# Mutations in a minibinder designed against a Solirubrobacter hexapeptide repeat protein

The target was a transferase family hexapeptide repeat protein from Solirubrobacter.

Target sequence: MFNRRRVSKGPEARVHPTARIEVARGARVVLGRGAVLGPDARISALGGTVKVGAGARLGERVIVVSHAGVEIGEGALIGDWSAIEGAAPTFADPERPIAEQPQTRALVRIGAGATVGVHAVIGAGATIPAGASVAPYAVVRDATSRS

Starting binder sequence: MEYRFTVISNNLMSLLFKDTKDAVRFELDDNGKIVYVQVRYADKKKKTYKLKGNYDKDISKIVDEEILSIIDEFIEYYLGGKPKFKFQ

The two are predicted to dock like this:
């Protein structure tokens, strides 16, 4: 039953030669028609599905990490150096190491036509509305997570 | 100097300097050693750097020792050290 191909690449999708796609067992990556991954972009699908919608563009050195899924809508533009977090550490107990505390793992949704500025961080569980703009260097997180 | 750490994923972090917008992205192995570094300068005329491998000697050639000290302090906090400064 398992599909040996965990990356589905639609027509005219372009993955820059220096971009990397890593897909763990049970995870998938779907690149829609004309989707573009820029130089040194990295997709690590560690759980769930990373969907890059038709015509969406990931800029240079964008990192996408998925533990529960990442949906990037059609035509969305993800600015250079931006990061989409698959899991966010929690800091509820300041006497414990961060690495030992629970992590939030939640779907990230970036709506169709959204524009994410350079070097932004979109945290686990965040939803960016269709057509919305995220400022450069902004951090957008689910209210329950911190980084 | 104002800066912000972000944990992008398990053992993958970014340091952003708020004034300059310069950034250091780094990844740790299971022992807390840095095995990957990218340095981004907001001034696009400055060279950006990538390093892979064992960096003990090489990373200081690319990342200022003061910045490495800030990163080392964060790594100690992240992996199991108590914060250098309590609840400031």
């Amino acid at each position: 039953m398992f599909n040996r191909r965990r990356v589905s690449k639609g027509p005219e999708a372009r993955v820059h030669p220096t971009a990397r796609i890593e897909v763990a067992r049970g995870a998938r990556v779907v690149l829609g028609r004309g989707a573009v991954l820029g130089p040194d972009a990295r997709i690590s699908a560690l759980g769930g599905t990373v969907k890059v919608g038709a015509g969406a563009r990931l800029g240079e050195r964008v990192i996408v990490v998925s533990h529960a899924g990442v949906e990037i809508g059609e035509g969305a533009l993800i600015g250079d150096w931006s990061a989409i977090e698959g899991a966010a550490p929690t800091f509820a107990d300041p006497e414990r190491p961060i690495a030992e505390q629970p992590q939030t793992r939640a779907l990230v949704r970036i709506g169709a036509g959204a524009t994410v500025g350079v070097h932004a961080v979109i945290g686990a569980g965040a939803t960016i509305p269709a057509g919305a703009s995220v400022a450069p260097y902004a951090v957008v997180r689910d209210a329950t997570s911190r980084s | 100097m104002e800066y912000r750490f972000t944990v992008i994923s398990n053992n993958l972090m970014s340091l952003l300097f708020k004034d300059t917008k310069d950034a250091v992205r780094f990844e740790l192995d299971d022992n807390g050693k840095i095995v990957y570094v990218q340095v981004r300068y907001a001034d696009k005329k400055k060279k950006t750097y990538k390093l892979k491998g064992n960096y003990d000697k090489d990373i200081s050639k690319i990342v200022d020792e003061e910045i490495l000290s800030i990163i080392d302090e964060f790594i100690e906090y992240y992996l199991g050290g108590k914060p250098k400064f309590k609840f400031q």

All structures and mutation effects described here came from computation, and none was measured experimentally.

## Variant 1

F5->Y/N10->Y/K52->S was predicted to bind more weakly than the starting design, which remained the template. Binder F5 had made no steady contact, N10 had grazed target Q103, and K52 had sat near the like charge of target R20. The variant could not be placed reliably, leaving the cause unclear.

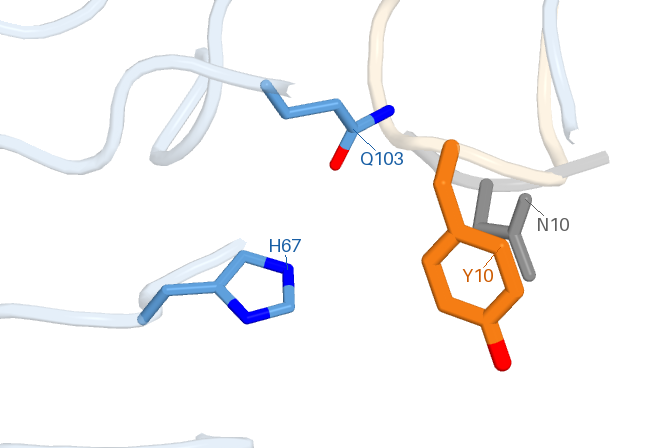
N10->Y near target H67 and Q103, with the old side chain gray, the new one orange and target residues blue. Each close-up shows one of several predicted models, with close polar atoms joined by dashes; some don't hold up in repeat predictions, and the text doesn't count them.

## Variant 2

R40->D, in strand 4, increased predicted affinity and became the template. The arginine had packed on target W81 and hydrogen-bonded to Y137. Aspartate kept the W81 contact and instead packed against and hydrogen-bonded to target H119. A short, acidic side chain may suit this histidine and the arginine-rich surface nearby.

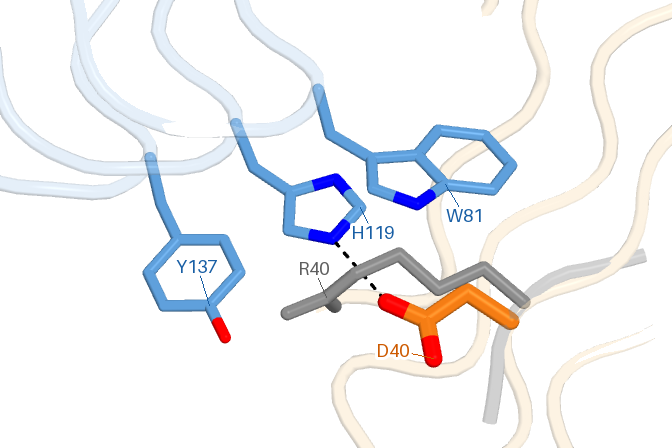
R40->D with target W81, H119 and Y137.

## Variant 3

K82->F/Q88->Y was predicted to be harmless but no better, and was not kept. Binder Y88 gained packing on target V139 and a backbone hydrogen bond to R141, while position 82 lost a marginal contact with target E95.

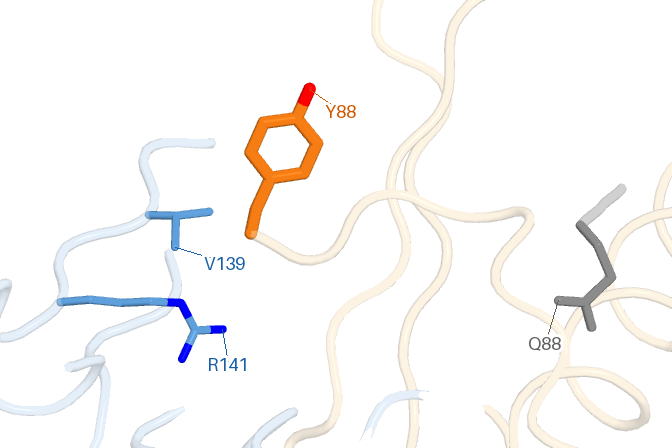
Q88->Y with target V139 and R141, the old binder overlaid on the new pose.

## Variant 4

Y77->T/G80->P was predicted to diminish binding and was dropped. In binder helix 2, threonine lost the tyrosine's packing on target I98, and neighboring Y78 lost its packing and backbone hydrogen bond with target A99. Proline, like glycine, only brushed target P97. Either mutation could have disturbed the helix end.

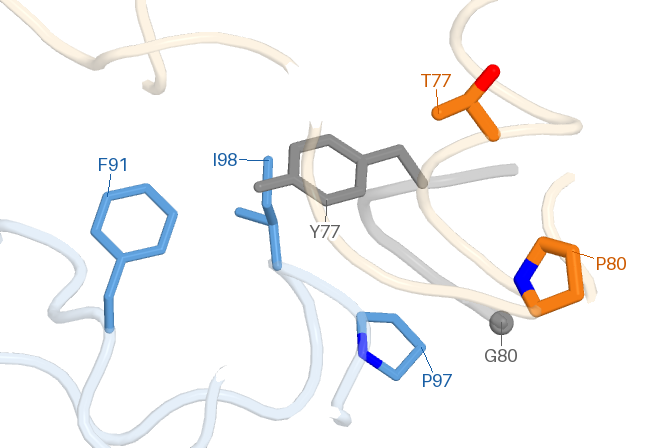
Y77->T/G80->P with target F91, P97 and I98.

## Variant 5

With R25->E/D40->E/G81->R, predicted affinity decreased, and the template stood. Binder R25, in strand 3, had hydrogen-bonded to the backbone of target R61 and W81 and packed on I63 and W81. Glutamate, which cannot donate such bonds, kept only the I63 contact, a plausible source of the decline. Binder E40 still bonded to target H119, and R81 found no steady partner.

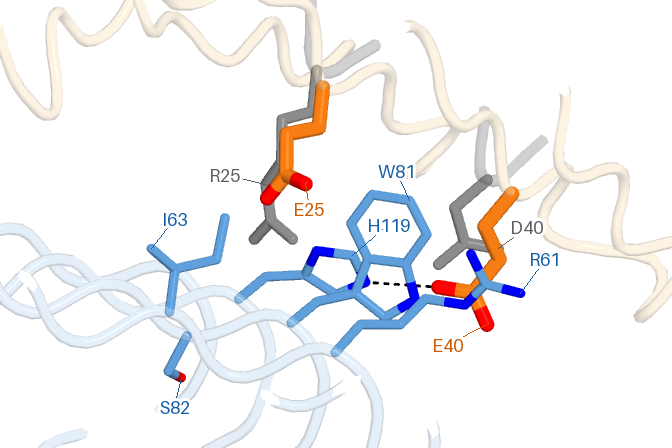
R25->E/D40->E with target R61, I63, W81, S82 and H119.

## Variant 6

R25->G/K46->R was predicted to bind much more weakly and was discarded. No reliable binding mode emerged. Removing the well-connected binder R25 side chain seemed a likelier cause than the conservative change at loop residue K46, which had only skimmed target R61.

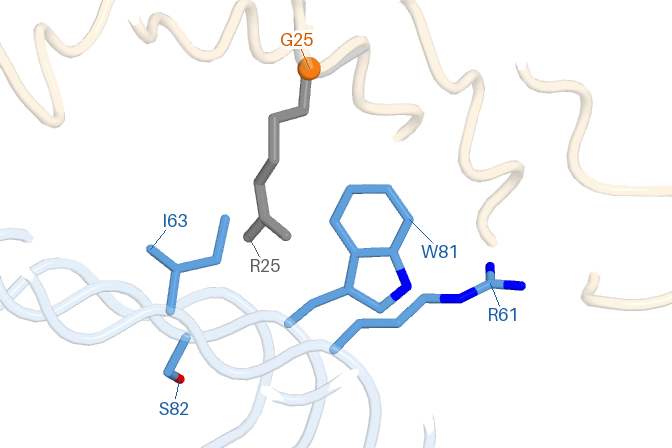
R25->G with target R61, I63, W81 and S82, the variant overlaid on the earlier pose.

## Variant 7

I8->Y/Y36->E/V39->T was predicted to boost binding and became the template. In strand 1, tyrosine extended the isoleucine's packing on target A83 to I63 and E85. Binder E36 formed salt bridges with target R20 and R42, where tyrosine had made no steady contact, and the T39 backbone hydrogen-bonded to target R61. Binder S9 also exchanged packing on target V65 for hydrogen bonds to H67 and E85. Broader packing and complementary charge may both have contributed.

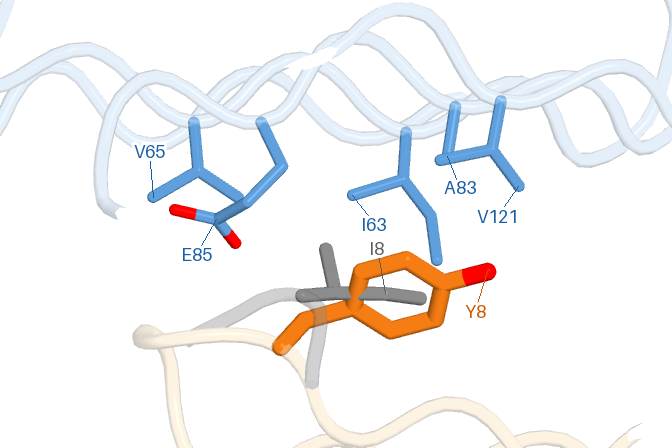
I8->Y with target I63, V65, A83, E85 and V121.

## Variant 8

R4->H/L16->E/R25->E sharply decreased predicted affinity and was rejected. Binder R4 had hydrogen-bonded to the backbone of target H119 and Y137, L16 had packed on those residues, and R25 had held target R61, I63 and W81. The variant had no dependable pose, so the effects could not be separated.

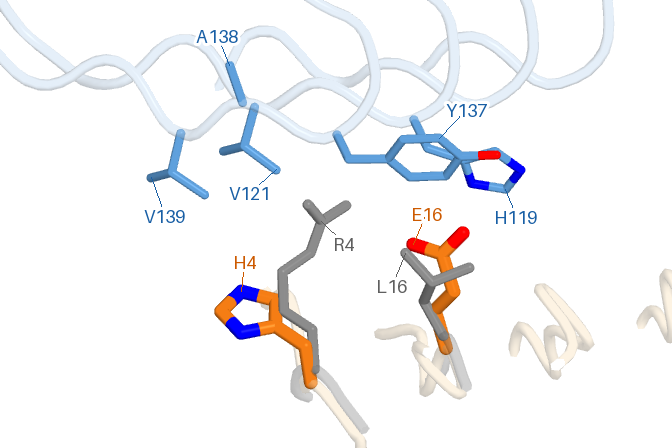
R4->H/L16->E with target H119, V121, Y137, A138 and V139, the variant overlaid on the earlier pose.

## Variant 9

N10->D was predicted to be very harmful and was not kept. In the template, this loop asparagine hydrogen-bonded to target S44 and packed on S44 and V65. Aspartate only grazed target Q103, and adjacent binder S9 lost its bonds to target H67 and E85. The two side chains are similar in size, suggesting that the site needed the amide's hydrogen-bond donor or disfavored a negative charge near target E85.

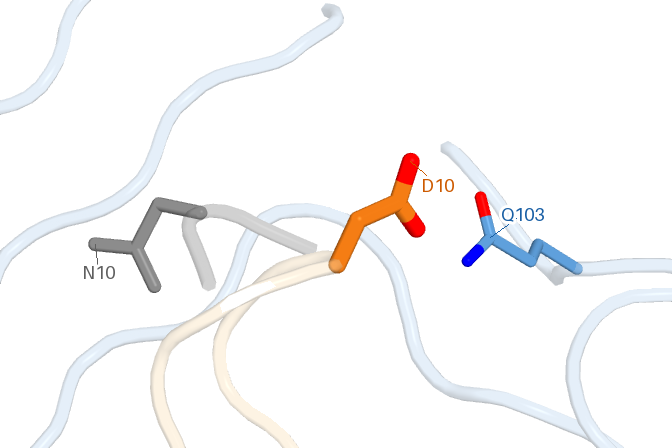
N10->D with target Q103, the old binder overlaid on the new pose.

## Variant 10

D40->H was predicted to bind more weakly, leaving the template unchanged. Histidine packed on and hydrogen-bonded to target W81, as aspartate did in this template, but binder K47 lost a backbone hydrogen bond to target R61. The result again suggested a preference for a small, acidic side chain here.

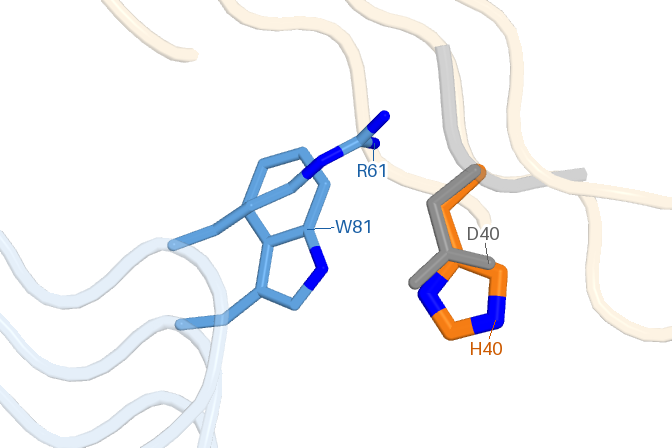
D40->H with target R61 and W81.

## Variant 11

R4->H/S14->T/K46->F left predicted affinity about the same and was not adopted. Binder H4 lost the arginine's contacts, and position 14 still made none. Binder F46 gave up a salt bridge with target E60 and packed on R61 and W81, while binder K82 gained a salt bridge with target E95. Gains and losses may have cancelled.

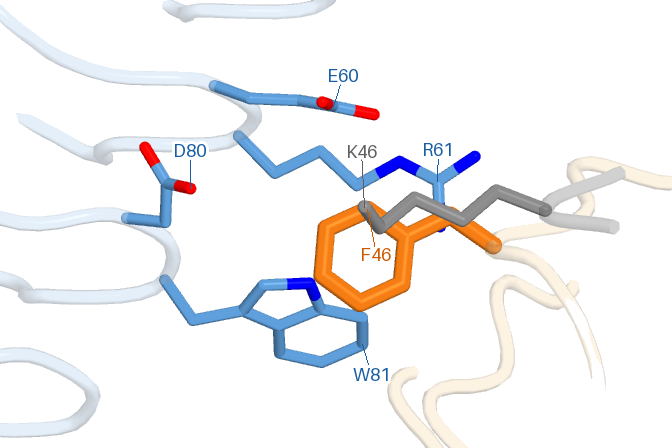
K46->F with target E60, R61, D80 and W81.

## Variant 12

E36->W was predicted to diminish binding and was set aside. Tryptophan could not replace the glutamate's salt bridges with target R20 and R42, and scarcely reached R42 and I63. Binder N10 also lost its hydrogen bond to target S44. This single mutation suggested that charge mattered more than bulk beside the target arginines.

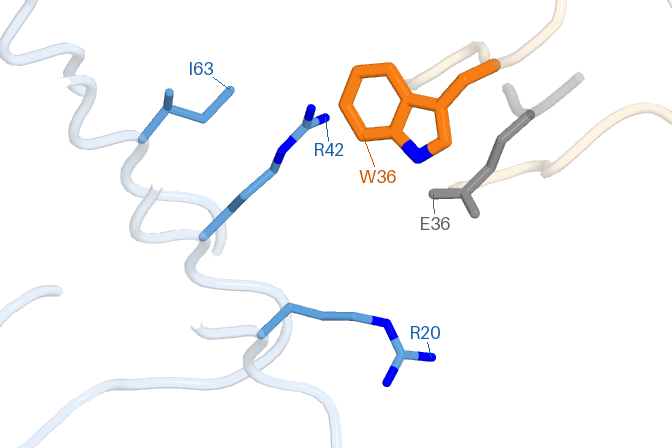
E36->W with target R20, R42 and I63.

## Variant 13

For T39->L/Y77->L, predicted affinity decreased steeply, and the template was retained. Binder L77 preserved packing on target I98, but L39 lost the backbone hydrogen bond to target R61. Binder S9 also lost its bonds to target H67 and E85, hinting at a wider shift in the interface.

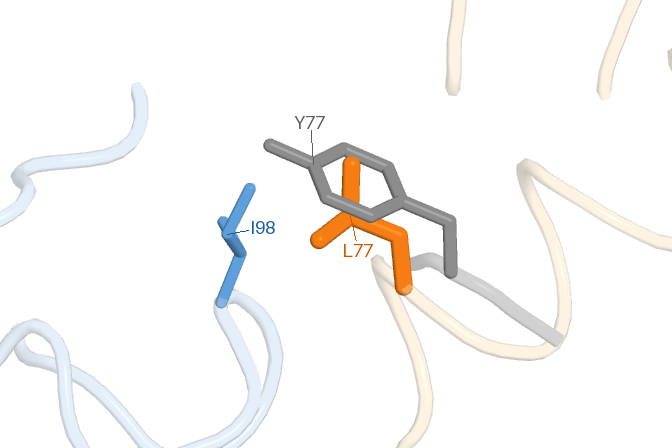
Y77->L with target I98.

## Variant 14

R4->Y/Q38->L/Y78->F was predicted to be harmful and was dropped. Binder L38 added packing on target W81 to the existing R61 contact. However, Y4 lost the arginine's backbone bonds and packing on target V139, and F78 lost the tyrosine's hold on target I98 and A99. These losses probably outweighed the gain.

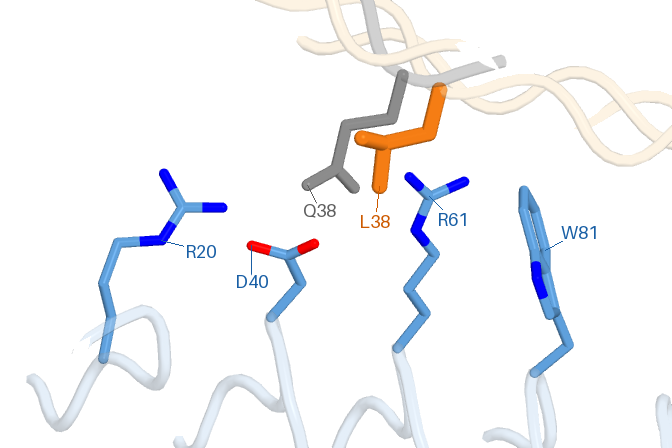
Q38->L with target R20, D40, R61 and W81.

## Variant 15

L12->E/L16->F/A23->L was predicted to bind far more weakly and was rejected. In strand 2, binder E12 formed a salt bridge with target R42 but lost the leucine's packing on I63. Binder F16 lost contact with target H119, which L23 picked up. Binder R4 and S9 both lost hydrogen bonds. A charge beside hydrophobic target I63, or crowding by the larger residues, may have been responsible.

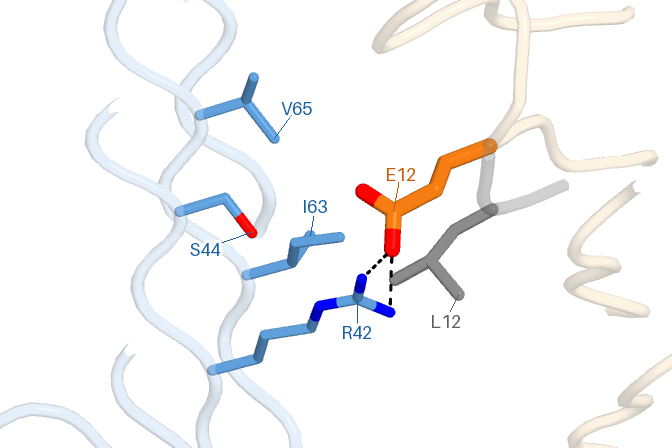
L12->E with target R42, S44, I63 and V65.

## Variant 16

K46->S/P83->Q was predicted to be helpful and became the template. Binder S46 gave up the lysine's salt bridge with target E60, but hydrogen-bonded to W81 and packed on R61 and W81. Binder Q38 gained a hydrogen bond to target R61, although T39 lost one, and Q83 lightly touched target F91 and I98. A small, neutral residue at 46 may fit better beside the positive target R61.

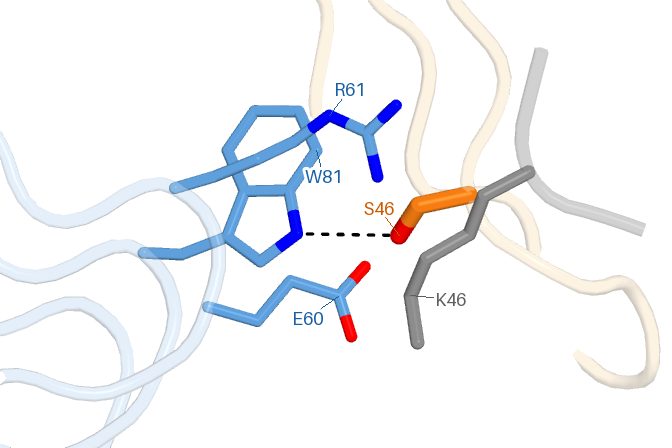
K46->S with target E60, R61 and W81.

## Variant 17

R25->N/Y41->L/G80->N was predicted to diminish binding greatly and was not kept. The shorter binder N25 packed on target W81 but reached neither I63 nor the R61 backbone, and binder Q38 and S46 also lost interactions with R61. Contacts at positions 41 and 80 stayed negligible, pointing to the missing arginine as the likely cause.

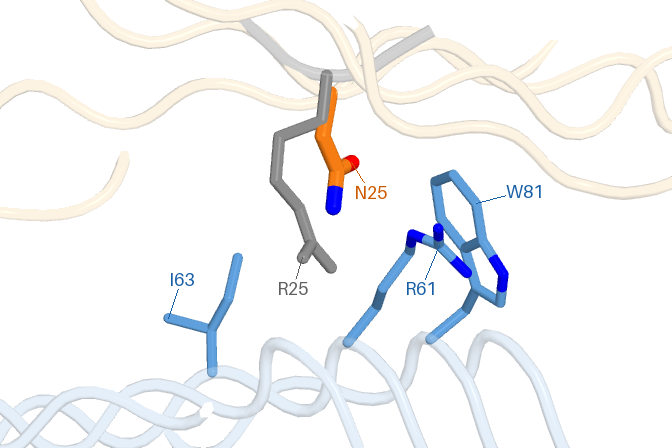
R25->N with target R61, I63 and W81.

## Variant 18

V7->I/F26->V/Y77->Q was predicted to bind more tightly and was carried forward. Binder positions 7 and 26 made no steady target contact before or after, and Q77 largely gave up packing on target I98. Elsewhere, binder E36 gained a salt bridge with target R42, S46 a hydrogen bond to E60, and Q83 one to the D93 backbone. The mutated residues' own contacts did not explain the improvement.

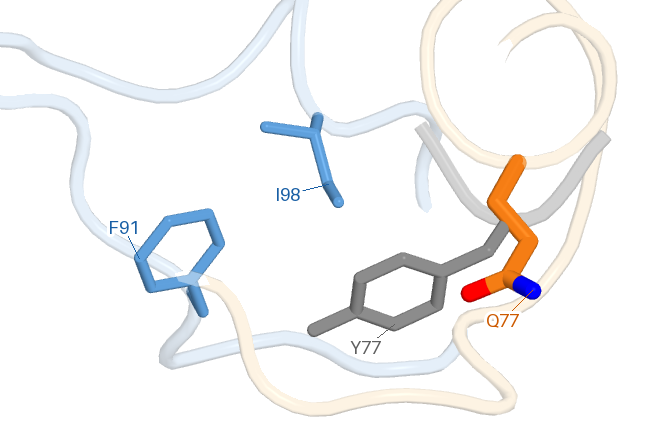
Y77->Q with target F91 and I98.

## Final design and target preferences

Variant 18 was the best overall and was predicted to bind far more tightly than the starting design, with a confidently modelled interface. It carried V7->I/I8->Y/F26->V/Y36->E/V39->T/R40->D/K46->S/Y77->Q/P83->Q.

Final binder sequence: MEYRFTIYSNNLMSLLFKDTKDAVRVELDDNGKIVEVQTDYADKKSKTYKLKGNYDKDISKIVDEEILSIIDEFIEQYLGGKQKFKFQ

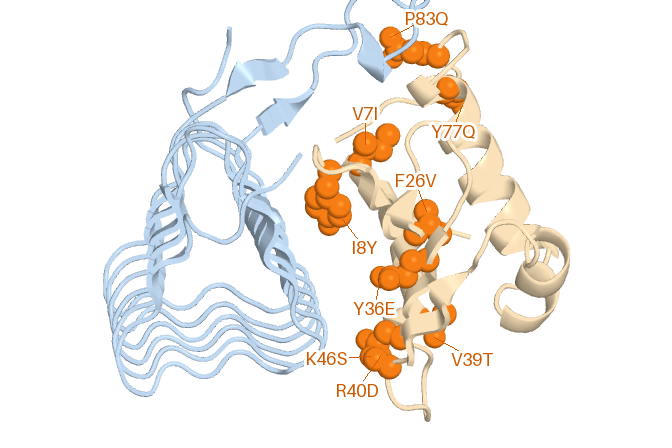
The final complex, with the target pale blue, the binder pale orange and side chains that differ from the start as orange spheres.

The predictions favored a binder that covered target I63 and W81 and surrounded them with matched polar groups. Binder Y8 and L12 supplied aromatic and aliphatic packing on target I63, while the long R25 reached both residues and donated hydrogen bonds to the target backbone. Every variant replacing R25 fared worse, although each carried other mutations. Single mutations supported an acid at binder 36, facing target R20 and R42, aspartate at 40, beside target W81 and H119, and asparagine at 10, against target S44 and V65. Binder S9 bonded to target H67 and E85, and serine appeared to suit position 46 near target E60, R61 and W81.

At the edges, binder Y78, Q83 and F87 packed around target I98, and R4 and L16 engaged target Y137, although R4 was replaced once without net cost. The predictions argued against an acid at binder 10, tryptophan at 36 and arginine or histidine at 40, and, less directly, against shortening R25, placing a charge at 12 or disturbing the loop that held S9 and N10.